Side-chain swaps in a minibinder against a Corynebacterium DUF5318 protein

The surface this binder covers on its target, a DUF5318 family protein from Corynebacterium, combines an exposed strand edge, a neighbouring aromatic patch, and a helical flank that mixes charged and hydrophobic side chains. The 68-residue minibinder meets it with its second helix and two strands. All structures here are predicted, and each effect comes from comparing computed assessments of the interface, with nothing measured.

Target sequence: MTGVSWTETRNHQLDRQRLLAEYRRGEISAEELRQSSRRLIDAADFHGEPQVRPCPLCGKRTLKNVIWIFGDNLGKIAGTARSRREVEALAETYGDITAHIVEVCVHCRWNVLLREMLVRVGSGTSKPRVEEK

Starting binder: SLEKEFEELLDEYRKNSSSMSNEEVRALMSKIFQIDEELERRGRKKYRIIAIYVGGRFTLKFFPIRNQ

Structure prediction before any mutation:
């Protein structure tokens, strides 16, 4: 039985936490941190997974996590936003996918890369080679 | 040195990132973060780095660490 695994390969939340502490001390302006595009906001509204924690800039419960995918095996669909289900289906078809989990505030346009994940189909005991038919 | 290597990658990012594909930017970002993690382990990290998405592309923001 094959399954899809998500393994964290990099975590960006320490820099996020420390940068936000500087922001709260008035050392960094909100304008330096709010740069989501309309396209990213739309992707978050369509594909985004709502989060319970409030936006660190505006305080509203408007955070979404969006998944962006990459991989040499993905061609032109690399650099697109996908739902978790879509990413798993693509991994089953094309092999390993690098996924970036992006936190987006759809209200004030804050966004940040939170985590990088490797999405893999679990190894089966055998993988058939192409058969002659 | 790690600091010199980091600065060279930062310069490459600043000069070339707008003309790179998303996968090329991701690959360059990965190299930058790898060196940043090593600098951090050695207590020599110079920047807090976040990646943000602007127009469907990665953009790195570098914030100098000011408590020297």
């Amino acid at each position: 039985m094959t399954g899809v695994s998500w393994t964290e390969t990099r975590n960006h939340q320490l820099d996020r936490q420390r940068l936000l502490a500087e922001y709260r001390r008035g050392e960094i302006s909100a304008e330096e941190l709010r740069q989501s595009s309309r396209r990213l906001i739309d992707a978050a509204d369509f594909h985004g997974e709502p989060q319970v924690r409030p936006c660190p800039l505006c305080g509203k419960r408007t955070l979404k996590n969006v998944i962006w995918i990459f991989g040499d095996n993905l061609g032109k669909i690399a650099g697109t936003a996908r739902s978790r289900r879509e990413v798993e289906a693509l991994a089953e078809t094309y092999g390993d996918i690098t996924a970036h989990i992006v936190e987006v505030c759809v209200h004030c346009r804050w966004n940040v890369l939170l985590r990088e994940m490797l999405v893999r189909v679990g190894s089966g005991t055998s993988k058939p080679r192409v058969e002659e038919k | 040195s790690l600091e010199k290597e980091f600065e060279e990658l930062l310069d490459e990012y600043r000069k070339n990132s707008s003309s790179m594909s998303n996968e090329e930017v991701r690959a360059l970002m990965s190299k930058i973060f790898q060196i940043d993690e090593e600098l951090e382990r050695r207590g020599r990290k110079k920047y807090r780095i976040i990646a943000i998405y602007v127009g469907g592309r990665f953009t790195l923001k570098f914030f100098p660490i000011r408590n020297q």

The first candidate carries A51P and I52V in the binder's first strand, and it is a far poorer predicted binder than the start. A51 lies against target L113 and shares a backbone hydrogen bond with it, while I52 rests on target Q35 and N111. The variant has no reliable placement. Proline lacks an amide hydrogen and could spoil the strand pairing, though the shorter valine may also contribute.

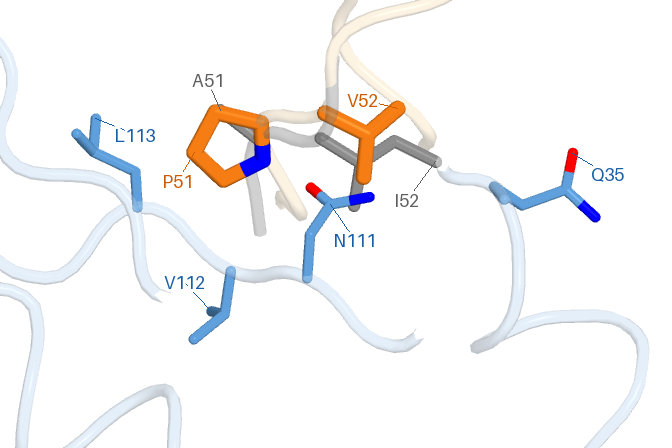
A51P and I52V, with old side chains gray, new ones orange, and target Q35, N111, V112 and L113 blue. In every panel, a dashed line is a polar contact in that particular model; the text goes by what most predictions agree on, which may be fewer bonds.

With E23K, in the second helix, predicted affinity decreases. The glutamate hydrogen-bonds to the backbone of target G71, despite sitting near the like charge of target D72. Lysine would relieve that repulsion, yet the complex becomes uncertain, which suggests that the glutamate offers more than the repulsion costs.

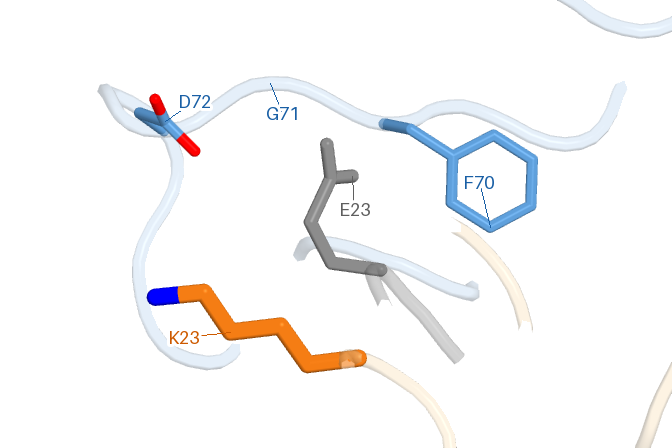
E23K beside target F70, G71 and D72.

Pairing M29Y in the helix with Y53W in the first strand is computed to be unfavorable. M29 only grazes target L113, but Y53 nestles among target L40, W68 and V102 and hydrogen-bonds to H100. Tryptophan is bulkier and lacks the hydroxyl, so it may fit badly, although without a dependable structure or separate swaps I cannot assign the loss.

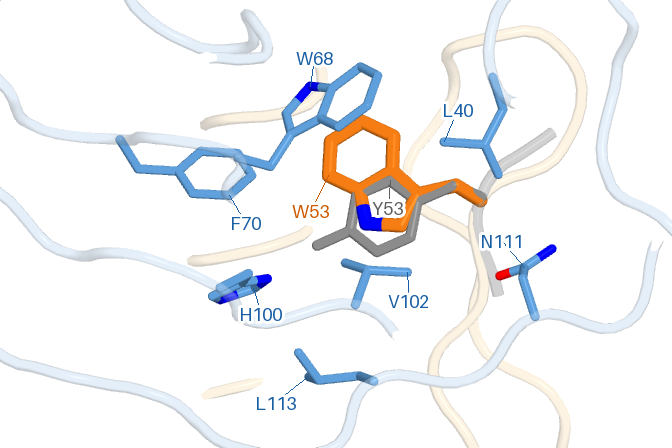
Y53W among target L40, W68, H100 and V102.

The next candidate combines V54N and F63L, one in each strand, and the modelled interaction gets weaker. V54 touches target Q35, and F63 covers target L19, I28 and E32. Where the replacements sit is unclear, but both offer less nonpolar surface, a plausible source of the loss.

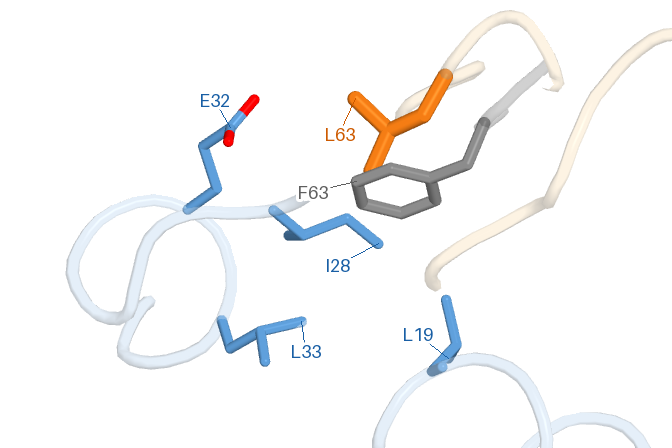
F63L with target L19, I28, E32 and L33.

R26I in the helix and R48K in the first strand together make predicted affinity decrease sharply. R26 lies on target F70 and H100, while R48 runs alongside target R18 and forms a salt bridge with E22. No convincing complex emerges. Lysine keeps the charge but lacks arginine's reach and flat guanidinium group, which may matter, though the isoleucine could also be responsible.

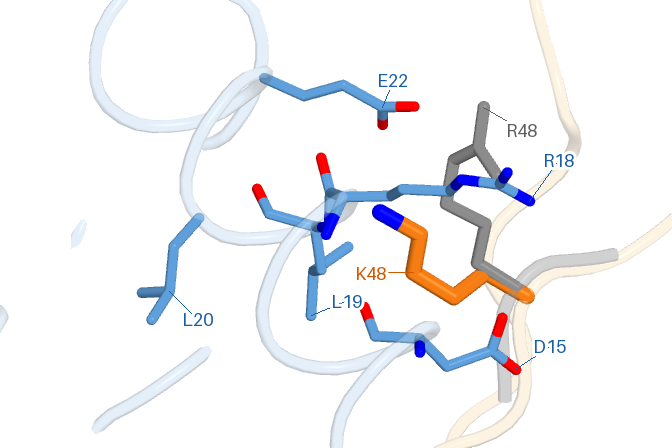
R48K, overlaid on the earlier design's pose, near target D15, R18 and E22.

R26V in the helix with F58I in the second strand gives a better predicted binder. Both old side chains contact target F70 and H100; their smaller replacements keep only F70, and binder Y53 now reaches that ring too. Perhaps compact aliphatic groups leave more room around the aromatic patch. Both swaps are carried forward, and this candidate replaces the start as the running best.

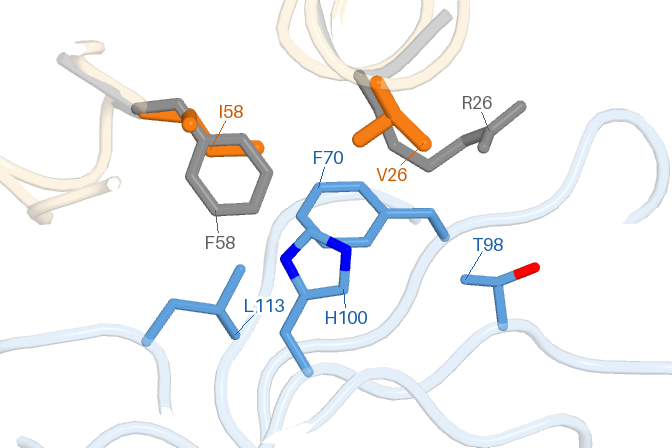
R26V and F58I around target F70 and H100.

On that background, M29W in the helix plus I50V in the first strand is computed to be strongly unfavorable. In the running best, M29 touches target H100 and I50 sits against target L19 and V112. The variant cannot be placed with confidence. An indole might crowd the histidine, valine might leave a hydrophobic gap, or both.

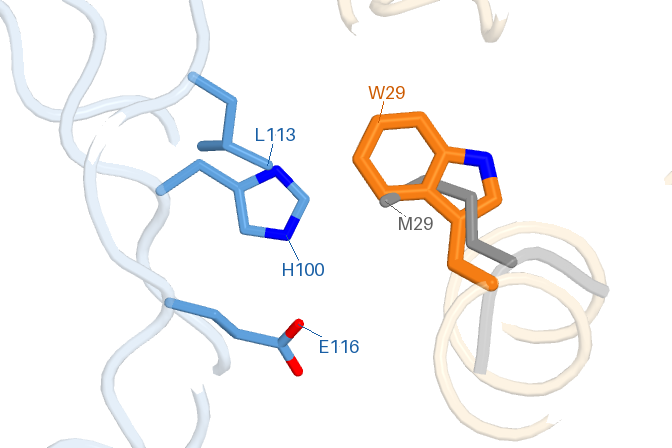
M29W near target H100, L113 and E116.

When N22H and D36P enter the second helix, the modelled interaction gets much weaker. N22 leans on target F70, and D36 lies near the like-charged target D15. Removing that acid looks harmless, but proline interrupts a helix's backbone hydrogen bonding. I suspect the proline, though the binding mode is unresolved and the histidine is not tested alone.

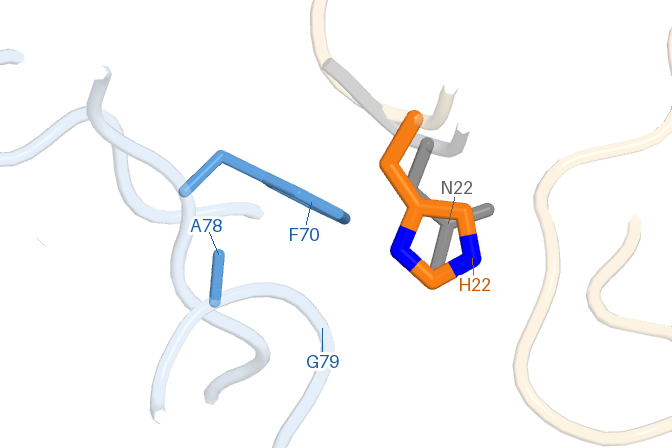
N22H beside target F70, A78 and G79.

The candidate with K45N in a loop and A51Y in the first strand is a much poorer predicted binder. Asparagine cannot preserve the salt bridge from K45 to target D15, and tyrosine puts a large ring where alanine lies close against target L113. Either could explain why the prediction finds no settled arrangement.

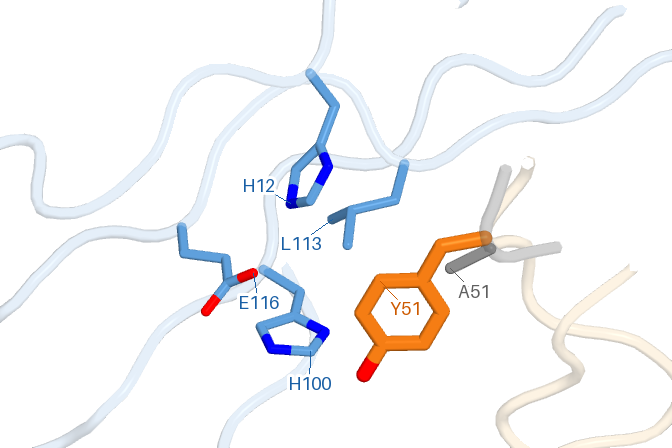
A51Y, overlaid on the earlier design's pose, with target H12, H100, L113 and E116.

F33L, alone in the helix, is computed to be unfavorable. Phenylalanine spans target R10 and H12, whereas leucine reaches only R10. Elsewhere, binder I49 loses its backbone hydrogen bond to target D15, and binder R48 gains a salt bridge to that same acid. The broad ring seems to suit the flat arginine and histidine groups better than a branched chain does.

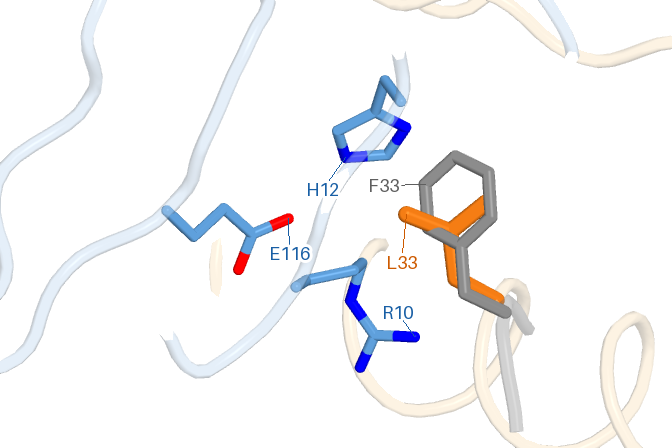
F33L against target R10, H12 and E116.

Predicted affinity decreases steeply with I52G and I58E, one in each strand. Glycine removes the side chain resting on target Q35 and N111 and makes the backbone more flexible, while glutamate puts a charge where isoleucine meets target F70. Both are plausible liabilities, and there is no trustworthy geometry to separate them.

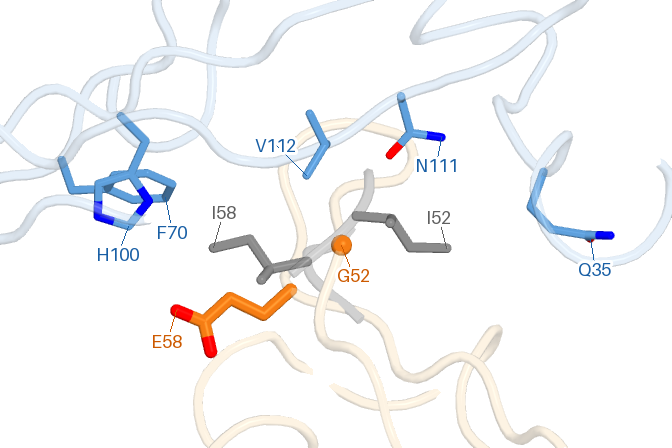
I52G and I58E with target Q35, F70 and N111.

A51L by itself, in the first strand, makes the modelled interaction far weaker. Leucine can in principle keep alanine's backbone hydrogen bond to target L113, yet the binder no longer docks convincingly. The likely problem is bulk holding the paired strands apart, which would also fit the earlier tyrosine variant.

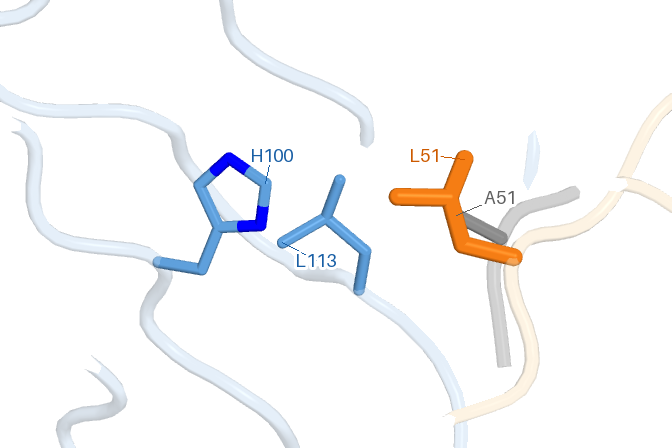
A51L next to target H100 and L113.

With the helix swaps S30D and E40I, predicted affinity increases. Serine scarcely reaches target R10, but aspartate forms a salt bridge with it, even with the acidic target E116 nearby. Binder position 40 gives up its salt bridge to target R18 and keeps no lasting contact. Meanwhile target F70 gains contact with binder E23 and loses it with Y53. The new bridge is the tempting explanation, but the swaps come as a pair, and both join the running best.

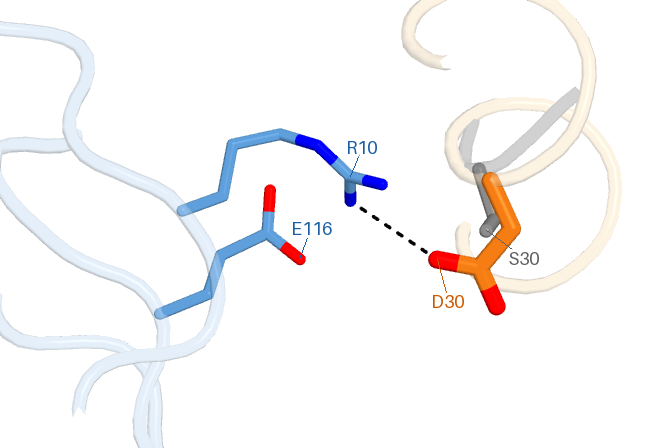
S30D with target R10 and E116.

The strand swaps Y53I and K61S yield a far poorer predicted binder. Y53 fits against target W68 and V102 and hydrogen-bonds to H100, whereas K61 merely brushes target E32 and Q35. The new arrangement is uncertain, but losing the tyrosine's ring and hydroxyl looks the more costly change.

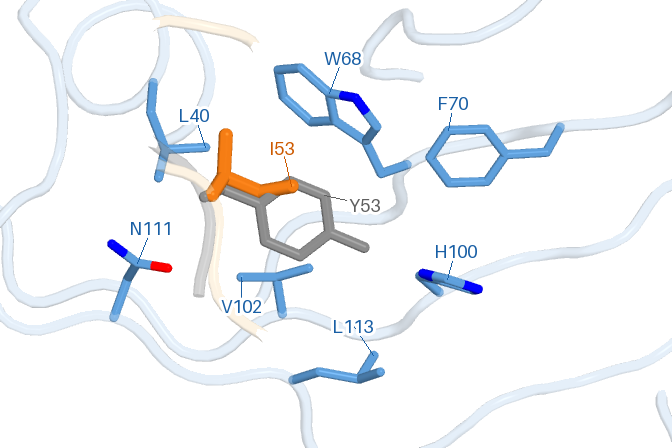
Y53I, overlaid on the earlier design's pose, among target W68, H100 and V102.

Placing I49K and A51W in the first strand is computed to be highly unfavorable. I49 bonds to target D15 through its backbone, which lysine could also do, but tryptophan is enormous for the alanine's place beside target L113. The lack of a well-defined complex agrees with A51L, although the lysine may add to the damage.

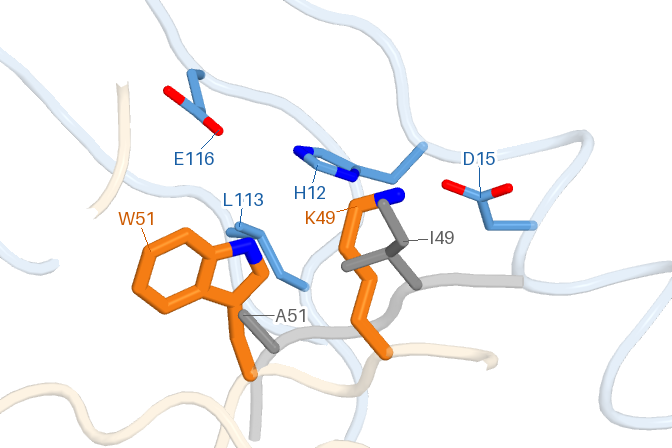
I49K and A51W near target H12, D15 and L113.

With Y53F and V54A, neighbours in the same strand, the modelled interaction gets much weaker. Phenylalanine retains the ring that meets target W68 and V102 but has no hydroxyl for H100, and alanine trims the side chain touching target Q35. No reliable structure results. This hints that the hydroxyl matters, without isolating it.

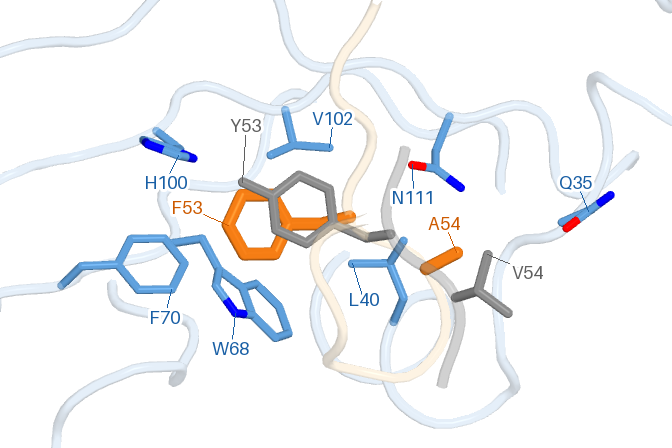
Y53F and V54A, overlaid on the earlier design's pose, with target Q35, W68, H100 and V102.

The single helix swap F33K makes predicted affinity decrease greatly. The ring lying across target R10 and H12 gives way to a flexible cation, and the binder's position becomes doubtful. Lost packing plus repulsion from the arginine would explain why lysine appears more damaging here than leucine.

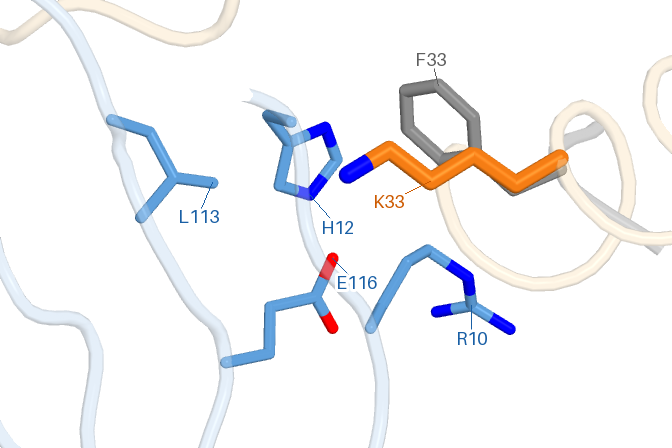
F33K, overlaid on the earlier design's pose, beside target R10 and H12.

V26L, also in the helix, is computed to be favorable. Leucine contacts target F70 just as valine does, but the surroundings shift: binder Y53 now presses against target H100, binder M29 leaves it, and binder E23 loses both its contact with target F70 and its hydrogen bond to G71. The longer side chain may cover the ring better, though these mixed changes do not fully explain the gain. Leucine stays in the running best.

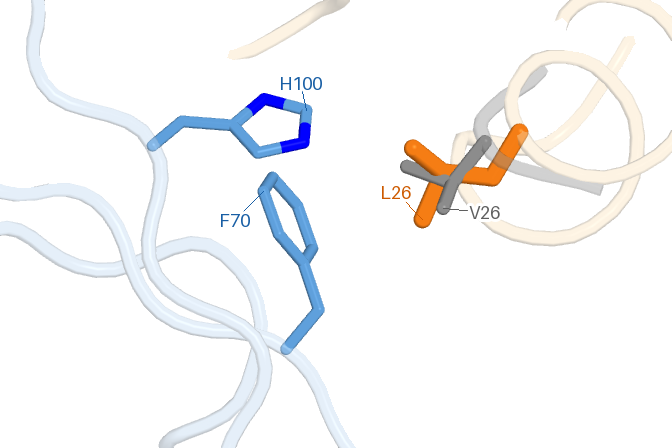
V26L against target F70 and H100.

L26T at the same position gives a much poorer predicted binder. Where leucine sits on target F70, threonine only skims F70 and H100. Farther off, binder R48 and I50 lose their packing against target D15, and I50 also parts from target L33. A short, polar side chain probably covers the aromatic patch too poorly to keep the binder seated as before.

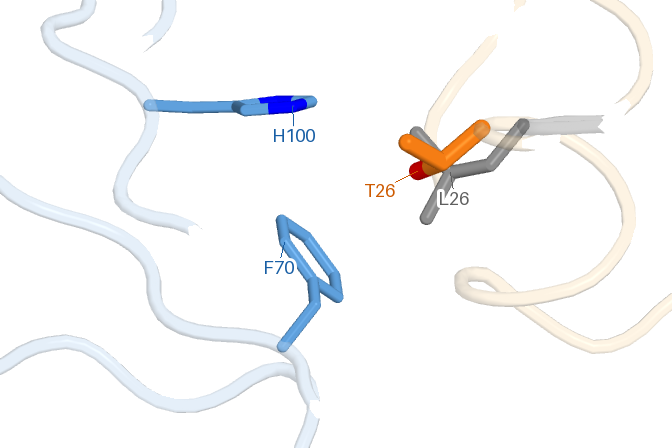
L26T beside target F70 and H100.

The best design overall is therefore the candidate that introduces V26L. It differs from the start by R26L, S30D, E40I and F58I, and it is a far better predicted binder with a confidently modelled interface.

Final binder: SLEKEFEELLDEYRKNSSSMSNEEVLALMDKIFQIDEELIRRGRKKYRIIAIYVGGRITLKFFPIRNQ

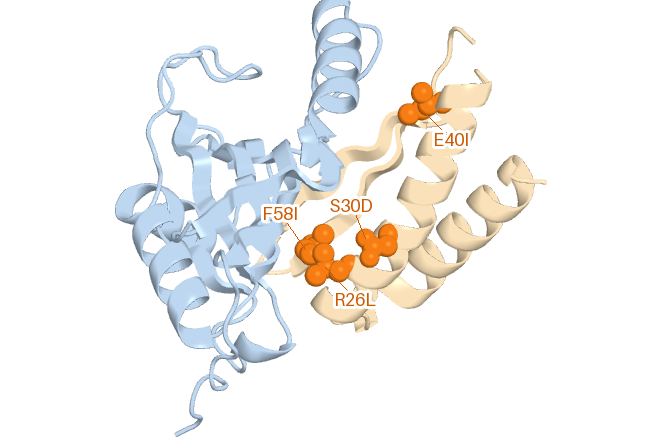
The whole final complex, with the target pale blue, the binder pale orange, and side chains that differ from the start as orange spheres.

The predictions favor a binder whose first strand lies close along the target, with backbone hydrogen bonds from I49, A51 and Y53 to target D15, L113 and N111, respectively. Binder position 51 does best as alanine. Tyrosine appears preferred at 53, where its ring meets target W68, F70 and V102 and its hydroxyl reaches H100. Around it, the favored binder keeps hydrophobic I50, I52, V54 and F63, with K45 and R48 pairing with target D15 and E22. The evidence for these residues and for the tyrosine comes from paired swaps, so their individual importance is less certain.

On the binder's helix, the predictions favor leucine at 26 against target F70 and phenylalanine at 33 across target R10 and H12. They also support, as parts of pairs, an aspartate at binder position 30 facing R10 and an isoleucine at 58, in the second strand, beside F70. The clearest things to avoid in the binder are bulk at 51, a short polar group at 26, and loss of the ring at 33, especially to a positive charge. Proline or glycine in the pairing strand, and proline within the contacting helix, are probably best avoided too.